# Editing a minibinder against the transcriptional regulator ImmR

The target is the HTH-type transcriptional regulator ImmR from Bacteroidota, or possibly one domain of it: METQALKELGRIIREKREEKGLTQIEVADKAELDRNYIGMVERGERNPSYLSLIKIAKGLNITVDQLIKP

The starting design is a 94-residue helical minibinder: DDDDDDDDVMSEEEEIEILKELLEALERVAERAKDRDKDKEELNLMELFLFLFRNDVNALPKIIPEDDEEKRELLRRIEEALEKLEEELKKLKS

The predicted pose of the binder on its target:
């Protein structure tokens, strides 16, 4: 369990989303995920599955590995 | 109309694409792990990715038919890339 890493992942997801000018709802719709789930991931409150990360990255129009490199 | 796949929210092509994206992401992360200029945050994120990848990769053999040669080849390559990432991260921590 790496709470700091989860928070950093969530922060990066939020930053990428804001760079694209997207709301959590818009990303959730594109990713076909629940909006509450997006919020929890951004706050570091959820261990996302890799499938969920792929979906989030597609919703942000980035590759999933870009979430590792701030 | 002609094709009605009620159980298939995800097509065969989508499944292949997800596996290819997983493989490509693992390969890029493993290549990045070779670099010596990473800060602590990036290393922690790579460790998190390794953990998440291992959890998901453990589930894949259970749902991919053994006679699906294309998906099985991608799975093999994914497992190899995951092992390479593990090896590179161990080198950085030692």
């Amino acid at each position: 369990m790496e709470t700091q890493a989860l928070k950093e992942l969530g922060r990066i997801i939020r930053e990428k989303r804001e760079e694209k000018g997207l709301t959590q709802i818009e990303v959730a719709d594109k990713a076909e995920l629940d909006r509450n789930y997006i919020g929890m991931v951004e706050r570091g409150e959820r261990n996302p599955s890799y499938l969920s990360l792929i979906k989030i990255a597609k919703g942000l129009n980035i590759t999933v590995d870009q979430l590792i490199k701030p | 109309d002609d094709d009605d796949d009620d159980d298939d929210v995800m097509s065969e092509e989508e499944e292949i694409e997800i596996l290819k994206e997983l493989l490509e992401a693992l390969e890029r992360v493993a290549e990045r792990a070779k670099d010596r200029d990473k800060d602590k945050e990036e290393l922690n994120l790579m460790e998190l990715f390794l953990f998440l990848f291992r959890n998901d990769v453990n589930a894949l053999p259970k749902i991919i038919p053994e006679d699906d040669e294309e998906k099985r080849e991608l799975l093999r390559r994914i497992e190899e890339a995951l092992e390479k990432l593990e090896e590179e991260l161990k080198k950085l921590k030692s």

The site combines the target's N-terminal helix (Ala5, Leu6, Glu8, Leu9, Arg11), the stretch from Pro48 to Ile54, and the C-terminal region around Val64, Asp65 and Ile68. The binder meets these surfaces with its second and third helices. All structures and effects on binding described here are computed predictions, not measurements. Each round edits the current lead, meaning the best design so far, and is judged against it.

## Round 1: F49N+F53V

In the binder's third helix, Phe49 rests against the target's Val64 and Ile68, and Phe53 against its Tyr50. With both replaced, the design is predicted to bind more weakly and cannot be placed reliably on the target. Swapping two large rings for a polar amide and a small valine probably removes too much hydrophobic surface, though either edit could be responsible. The starting design remains the lead.

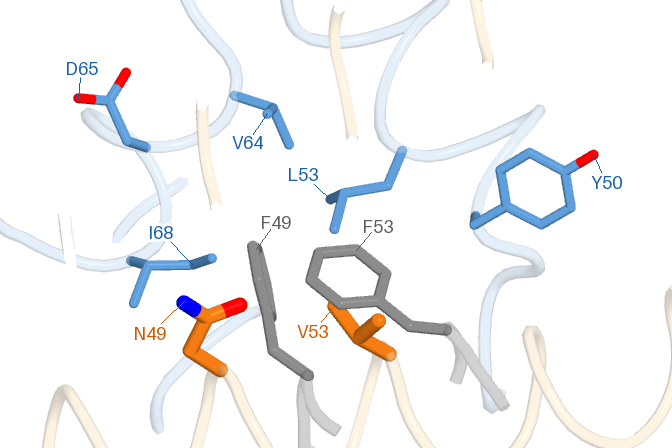
F49N+F53V near the target's Tyr50, Val64 and Ile68, with old side chains in gray, new ones in orange and target residues in blue. Here and below, any dashes link polar atoms that lie close in one sampled model; the description keeps to bonds found in a majority of the models.

## Round 2: E42R+L45Q

On the same helix, Glu42 only grazes the target's Ile68, while Leu45 sits among its Glu8, Leu9 and Ile68. The result is a predicted loss, so the pair is dropped. No dependable complex emerges. Putting a polar glutamine into a largely greasy spot is a plausible cause, but the new arginine may contribute.

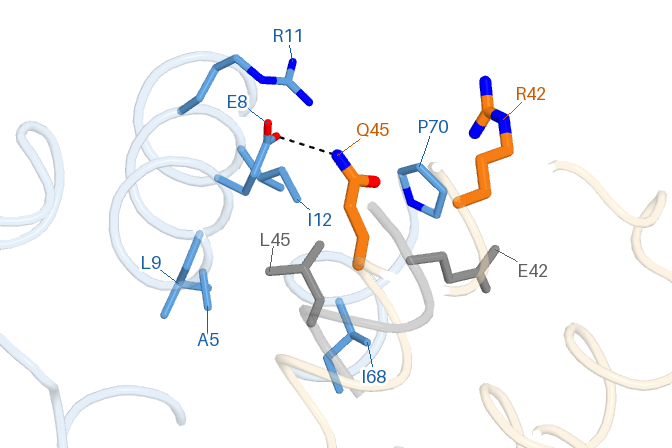
L45Q and E42R, with the target's Glu8, Leu9, Ile68 and Pro70.

## Round 3: D35E+E41R+L52M

The binder's Asp35 lies in a loop with no lasting target contact. Its Glu41 forms a salt bridge with the target's Arg11 but sits near the like-charged Glu8, and its Leu52 touches the target's Pro48. Predicted binding is about the same, and the lead stays.

Arg41 now pairs with Glu8 and sits near Arg11, apparently trading one mix of attraction and repulsion for another. Met52 keeps the Pro48 contact and also reaches the target's Asn47.

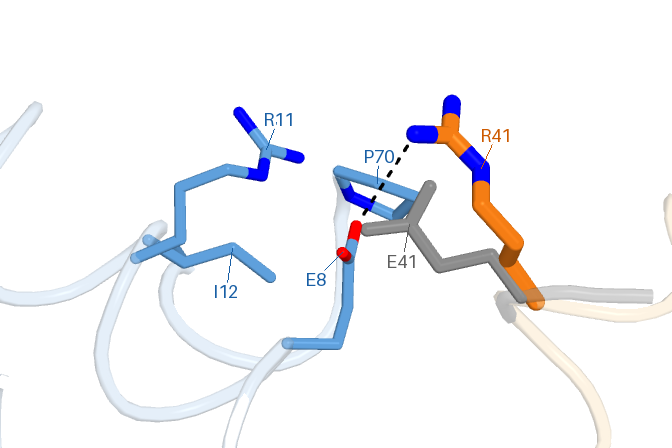
E41R beside the target's Glu8 and Arg11.

## Round 4: A25S+F53I

Ala25, in the binder's second helix, brushes the target's Val64 and Asp65, while Phe53 leans on the target's Tyr50. This variant is predicted to bind more tightly and becomes the current lead.

Ser25 makes a hydrogen bond to Tyr50, and Ile53 preserves the contact with that tyrosine. Elsewhere, the binder's Met46 meets Ile68, and its Asp56 adds a hydrogen bond to the target's Leu51 backbone. Giving the tyrosine both a polar partner and a nonpolar neighbor may explain the gain, although neither edit is tested alone.

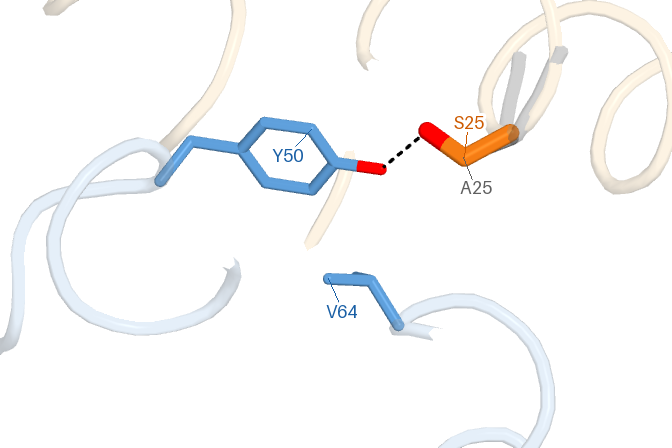
A25S with the target's Tyr50 and Val64.

## Round 5: R28D

Arg28, in the second helix, lies against the target's Asp65 and forms a salt bridge with it. Reversing the charge leaves predicted binding essentially unchanged, and the edit is not kept. Asp28 puts like charges together, but the binder's Arg32 picks up a salt bridge to Asp65, which may compensate.

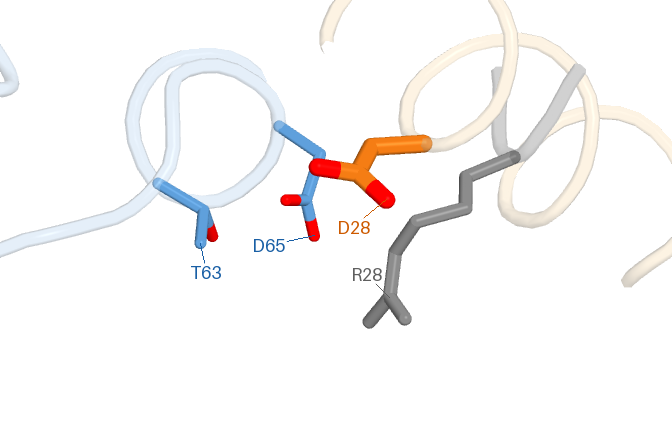
R28D next to the target's Thr63 and Asp65.

## Round 6: F49I

In the current lead, the binder's Phe49 touches the target's Leu9, Tyr50, Leu53, Val64 and Ile68. The isoleucine version is a better predicted binder and takes over as lead.

Ile49 retains only Tyr50 and Ile68, but the binder's Ser25 now nestles against Tyr50 and Ile54, and its Arg28 reaches Thr63. A more compact side chain that is still hydrophobic may let the second helix settle closer. The asparagine tried in round 1 is also compact, but lacks that nonpolar character.

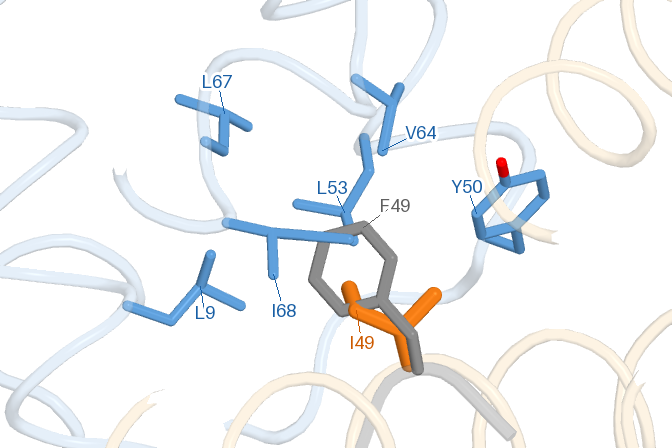
F49I among the target's Leu9, Tyr50, Leu53, Val64 and Ile68.

## Round 7: L52R

The binder's Leu52 lies against the target's Pro48 and Tyr50. With arginine here, the design is predicted to bind far worse and is discarded. Its position on the target becomes uncertain. A charged group is probably costly to bury against proline and tyrosine rings, whereas the nonpolar methionine in round 3 appeared to be tolerated.

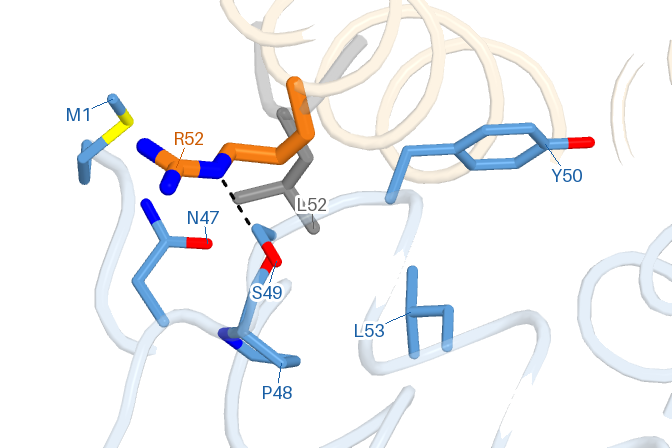
L52R near the target's Asn47, Pro48 and Tyr50.

## Round 8: R32A+L52I

The binder's Arg32 hydrogen-bonds to the backbone of the target's Asp65 and touches Ile68, while Leu52 again starts against Pro48 and Tyr50. Together the edits bring a large predicted loss, leaving the lead as it was.

Ala32 makes only a glancing contact with the target's Lys69. Ile52 keeps its neighbors and adds Ser49 and Leu53, but the binder's Ile49 loses Tyr50. The missing arginine contacts, the differently branched isoleucine, or both could be to blame.

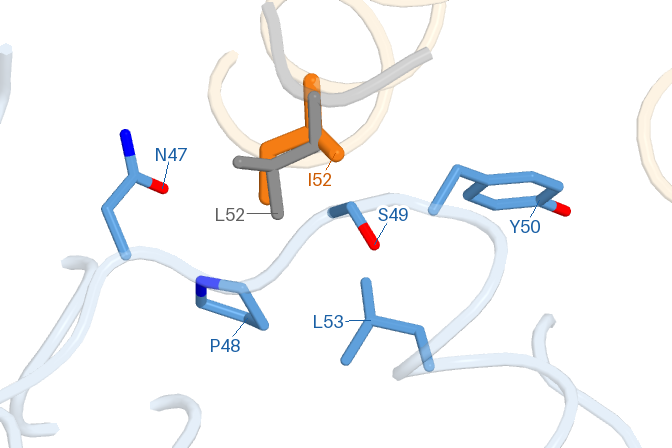
L52I with the target's Pro48, Ser49, Tyr50 and Leu53.

## Round 9: D3L+E42Q

Asp3, in the binder's first helix, has no persistent contact with the target, and Glu42 rests on the target's Ile68. The pair yields a predicted gain and is carried forward.

Gln42 keeps Ile68, adds contact with Lys69 and hydrogen-bonds to that lysine's backbone. Unlike glutamate, its amide can donate a hydrogen bond, which may suit this loop. Leu3 stays clear of the interface, so Gln42 is the likelier contributor, though the two are not separated.

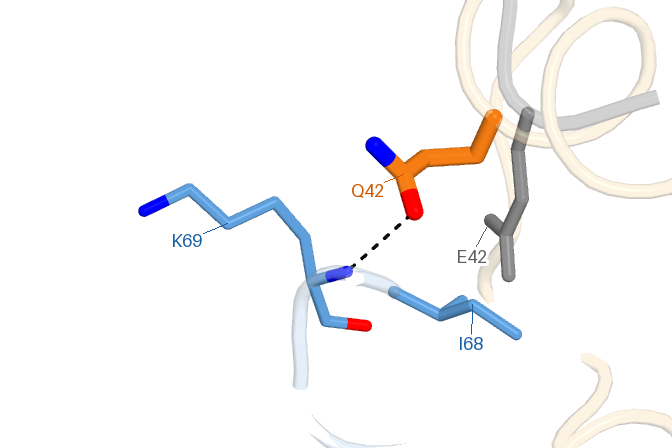
E42Q beside the target's Ile68 and Lys69.

## Round 10: R28Y

The binder's Arg28 now lies along the target's Thr63 and Asp65. The tyrosine variant is far inferior by the score and is set aside.

Tyr28 touches only Asp65. The binder's Val29 and Arg32 lose their packing against that aspartate, and its Ser25 loses Ile54. Since aspartate was tolerated here in round 5, the bulky ring disturbing the helix's fit is a likelier explanation than the missing positive charge.

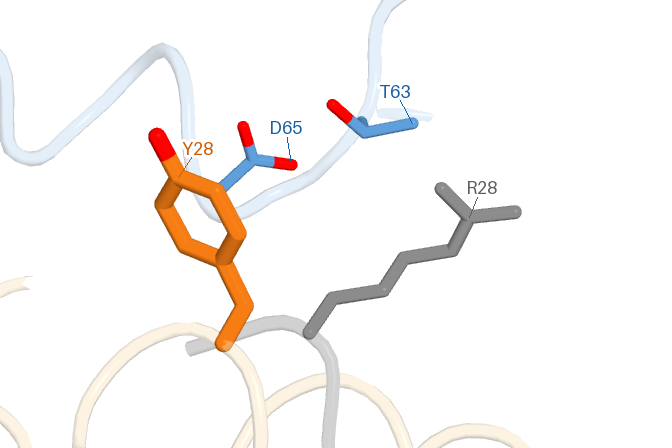
R28Y next to the target's Thr63 and Asp65.

## Round 11: L52R

This edit returns on a lead that now carries D3L+E42Q, with Leu52 still against the target's Pro48 and Tyr50. Once more the design is predicted to bind much more weakly, and leucine stays. The complex again cannot be modelled with confidence, supporting the idea that this patch accommodates arginine poorly.

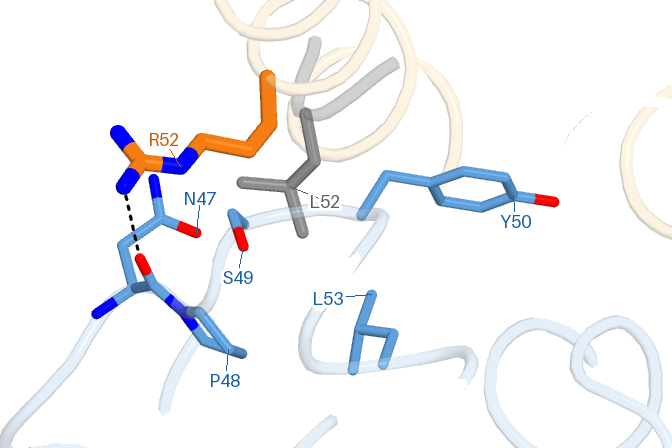
L52R alongside the target's Pro48, Ser49 and Tyr50.

## Round 12: I18F+E21H+L48G

In the second helix, Ile18 contacts the target's Leu51 and Glu21 forms a salt bridge with its Lys58. In the third, Leu48 fits against the target's Ala5, Leu6 and Leu9. The combination is a far poorer predicted binder and goes no further.

No trustworthy arrangement is found. Glycine removes a hydrophobic side chain and tends to destabilize helices, making it a natural suspect, but the lost acidic group at 21 and the added bulk at 18 could also matter.

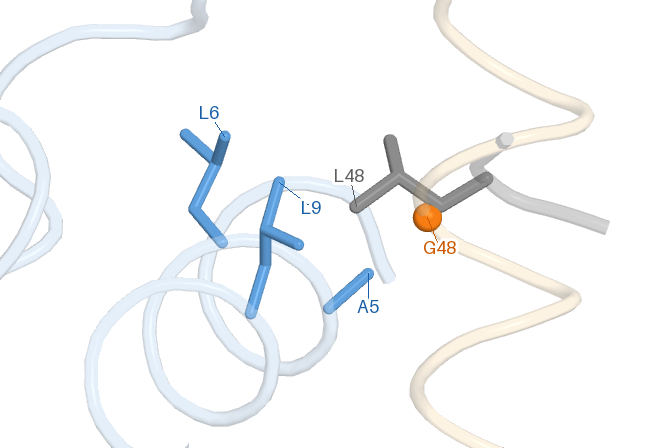
L48G facing the target's Ala5, Leu6 and Leu9.

## Round 13: L22I+L26A+L89I

In the second helix, Leu22 presses on the target's Tyr50 and Leu26 just reaches it. Leu89, in the fourth helix, makes no regular target contact. The edited design is predicted to bind better and becomes the lead.

Ile22 only skims Tyr50 and Ile54, and Ala26 stays marginal. The binder's Val29 gains the target's Val64 and its Leu45 gains Leu67, while its Arg32 loses a salt bridge to Asp65. The edited residues' own contacts do not explain the gain; a small shift in helix packing might.

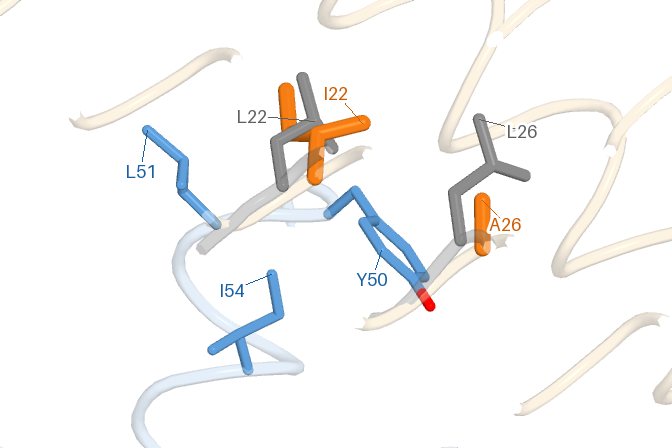
L22I and L26A near the target's Tyr50, Leu51 and Ile54.

## Round 14: D6E+D35E

Neither Asp6, in the binder's first helix, nor Asp35, in a loop, steadily touches the target. The prediction shows no real change in binding, so the lead is retained. Both glutamates keep the charge and stay off the interface, which probably accounts for this despite some reshuffled contacts around the binder's Arg32 and Leu45.

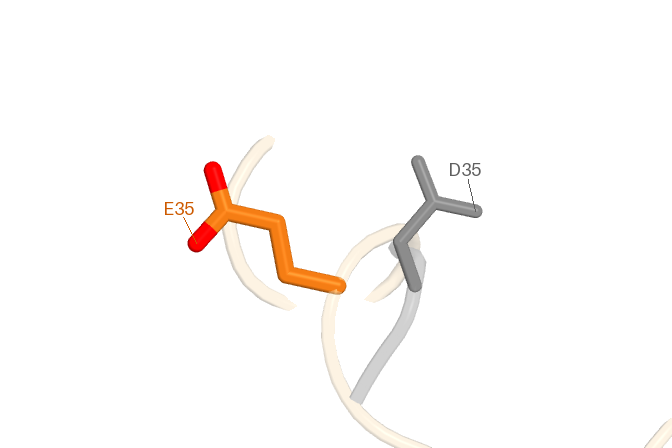
D35E, with no target residue close enough to be drawn.

## Round 15: E21D+D37T+Q42E

The binder's Glu21 pairs with the target's Lys58, its loop residue Asp37 grazes Pro70, and its Gln42 holds Ile68 and Lys69, including the backbone hydrogen bond. These edits produce a predicted loss and are not adopted.

The shorter Asp21 no longer bridges to Lys58, Thr37 merely brushes Lys69, and Glu42 loses the hydrogen bond and most of its packing. The binder's Arg32 also lets go of Ile68. This fits the case for glutamine from round 9, though the lost salt bridge may matter as well.

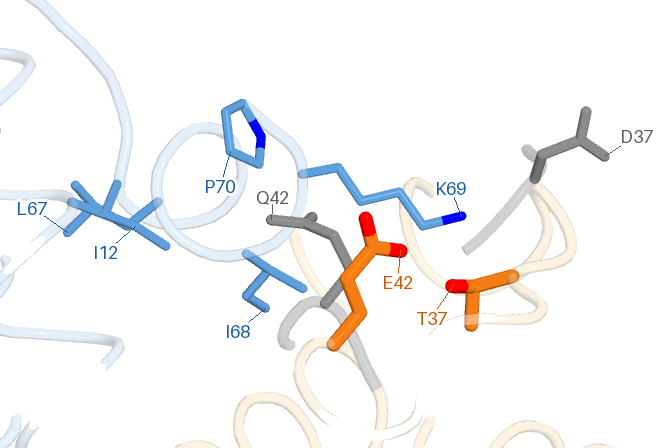
Q42E and D37T by the target's Ile68, Lys69 and Pro70.

## Round 16: E21K+R32L+D37K

The binder's Glu21 and Asp37 start as before, by the target's Lys58 and Pro70. Its Arg32 touches Asp65 and Ile68 and hydrogen-bonds to the Ile68 backbone. The variant is predicted to bind worse, and the lead holds.

Lys21 faces the like-charged Lys58, Leu32 keeps only Asp65, and Lys37 has no stable partner. The binder's Gln42 also loses Lys69, hydrogen-bonding to the Ile68 backbone instead. Repulsion and a looser hold on the target's tail are both plausible causes.

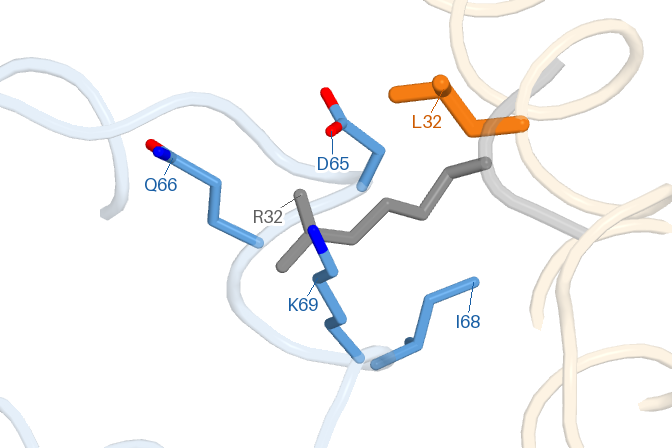
R32L with the target's Asp65, Ile68 and Lys69.

## The resulting design

The best design overall comes from round 13 and carries D3L+L22I+A25S+L26A+E42Q+F49I+F53I+L89I. It is predicted to bind far better than the start, with a confidently modelled interface.

Its sequence is: DDLDDDDDVMSEEEEIEILKEILESAERVAERAKDRDKDKEQLNLMELILFLIRNDVNALPKIIPEDDEEKRELLRRIEEALEKLEEEIKKLKS

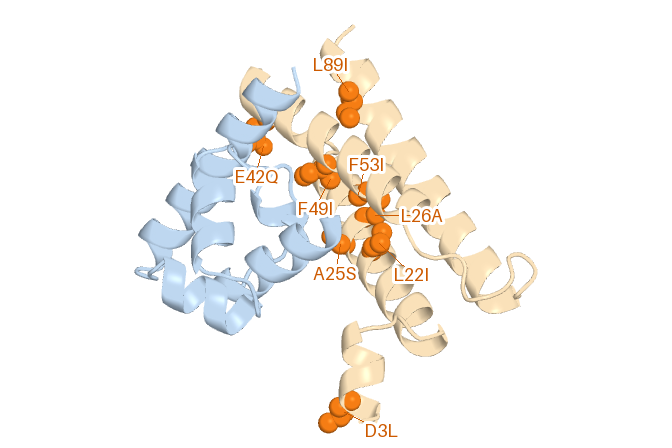
The whole final complex, with the target in pale blue, the binder in pale orange and side chains that differ from the start as orange spheres.

## What ImmR wants from a binder

The predictions favor a hydrophobic face on the binder's third helix. Leu45 and Leu48 cover the target's Leu9 and its neighbors, Ile49 spans Tyr50 and Ile68, and Leu52 and Ile53 lie against Tyr50. The clearest single-edit evidence is for isoleucine over phenylalanine at 49, and for leucine over arginine at 52.

Around that core, the modelled interface favors well-placed polar groups on the binder: a small hydroxyl at 25 for Tyr50, glutamate at 21 for Lys58, and arginine at 32 and glutamine at 42 for the backbone of Ile68 and Lys69. These preferences rest on combined edits and are less certain. The binder's Asp56, never edited, hydrogen-bonds to the backbone of Tyr50 and Leu51.

The predictions argue most clearly against arginine at binder position 52 and tyrosine at 28, and more tentatively against polar residues at 45 and 49 or glycine at 48. Charge reversal at 28 or 41 appears to offer little. Extra contacts at one residue do not guarantee a predicted gain, so it pays to check how each edit changes the fit of its neighbors.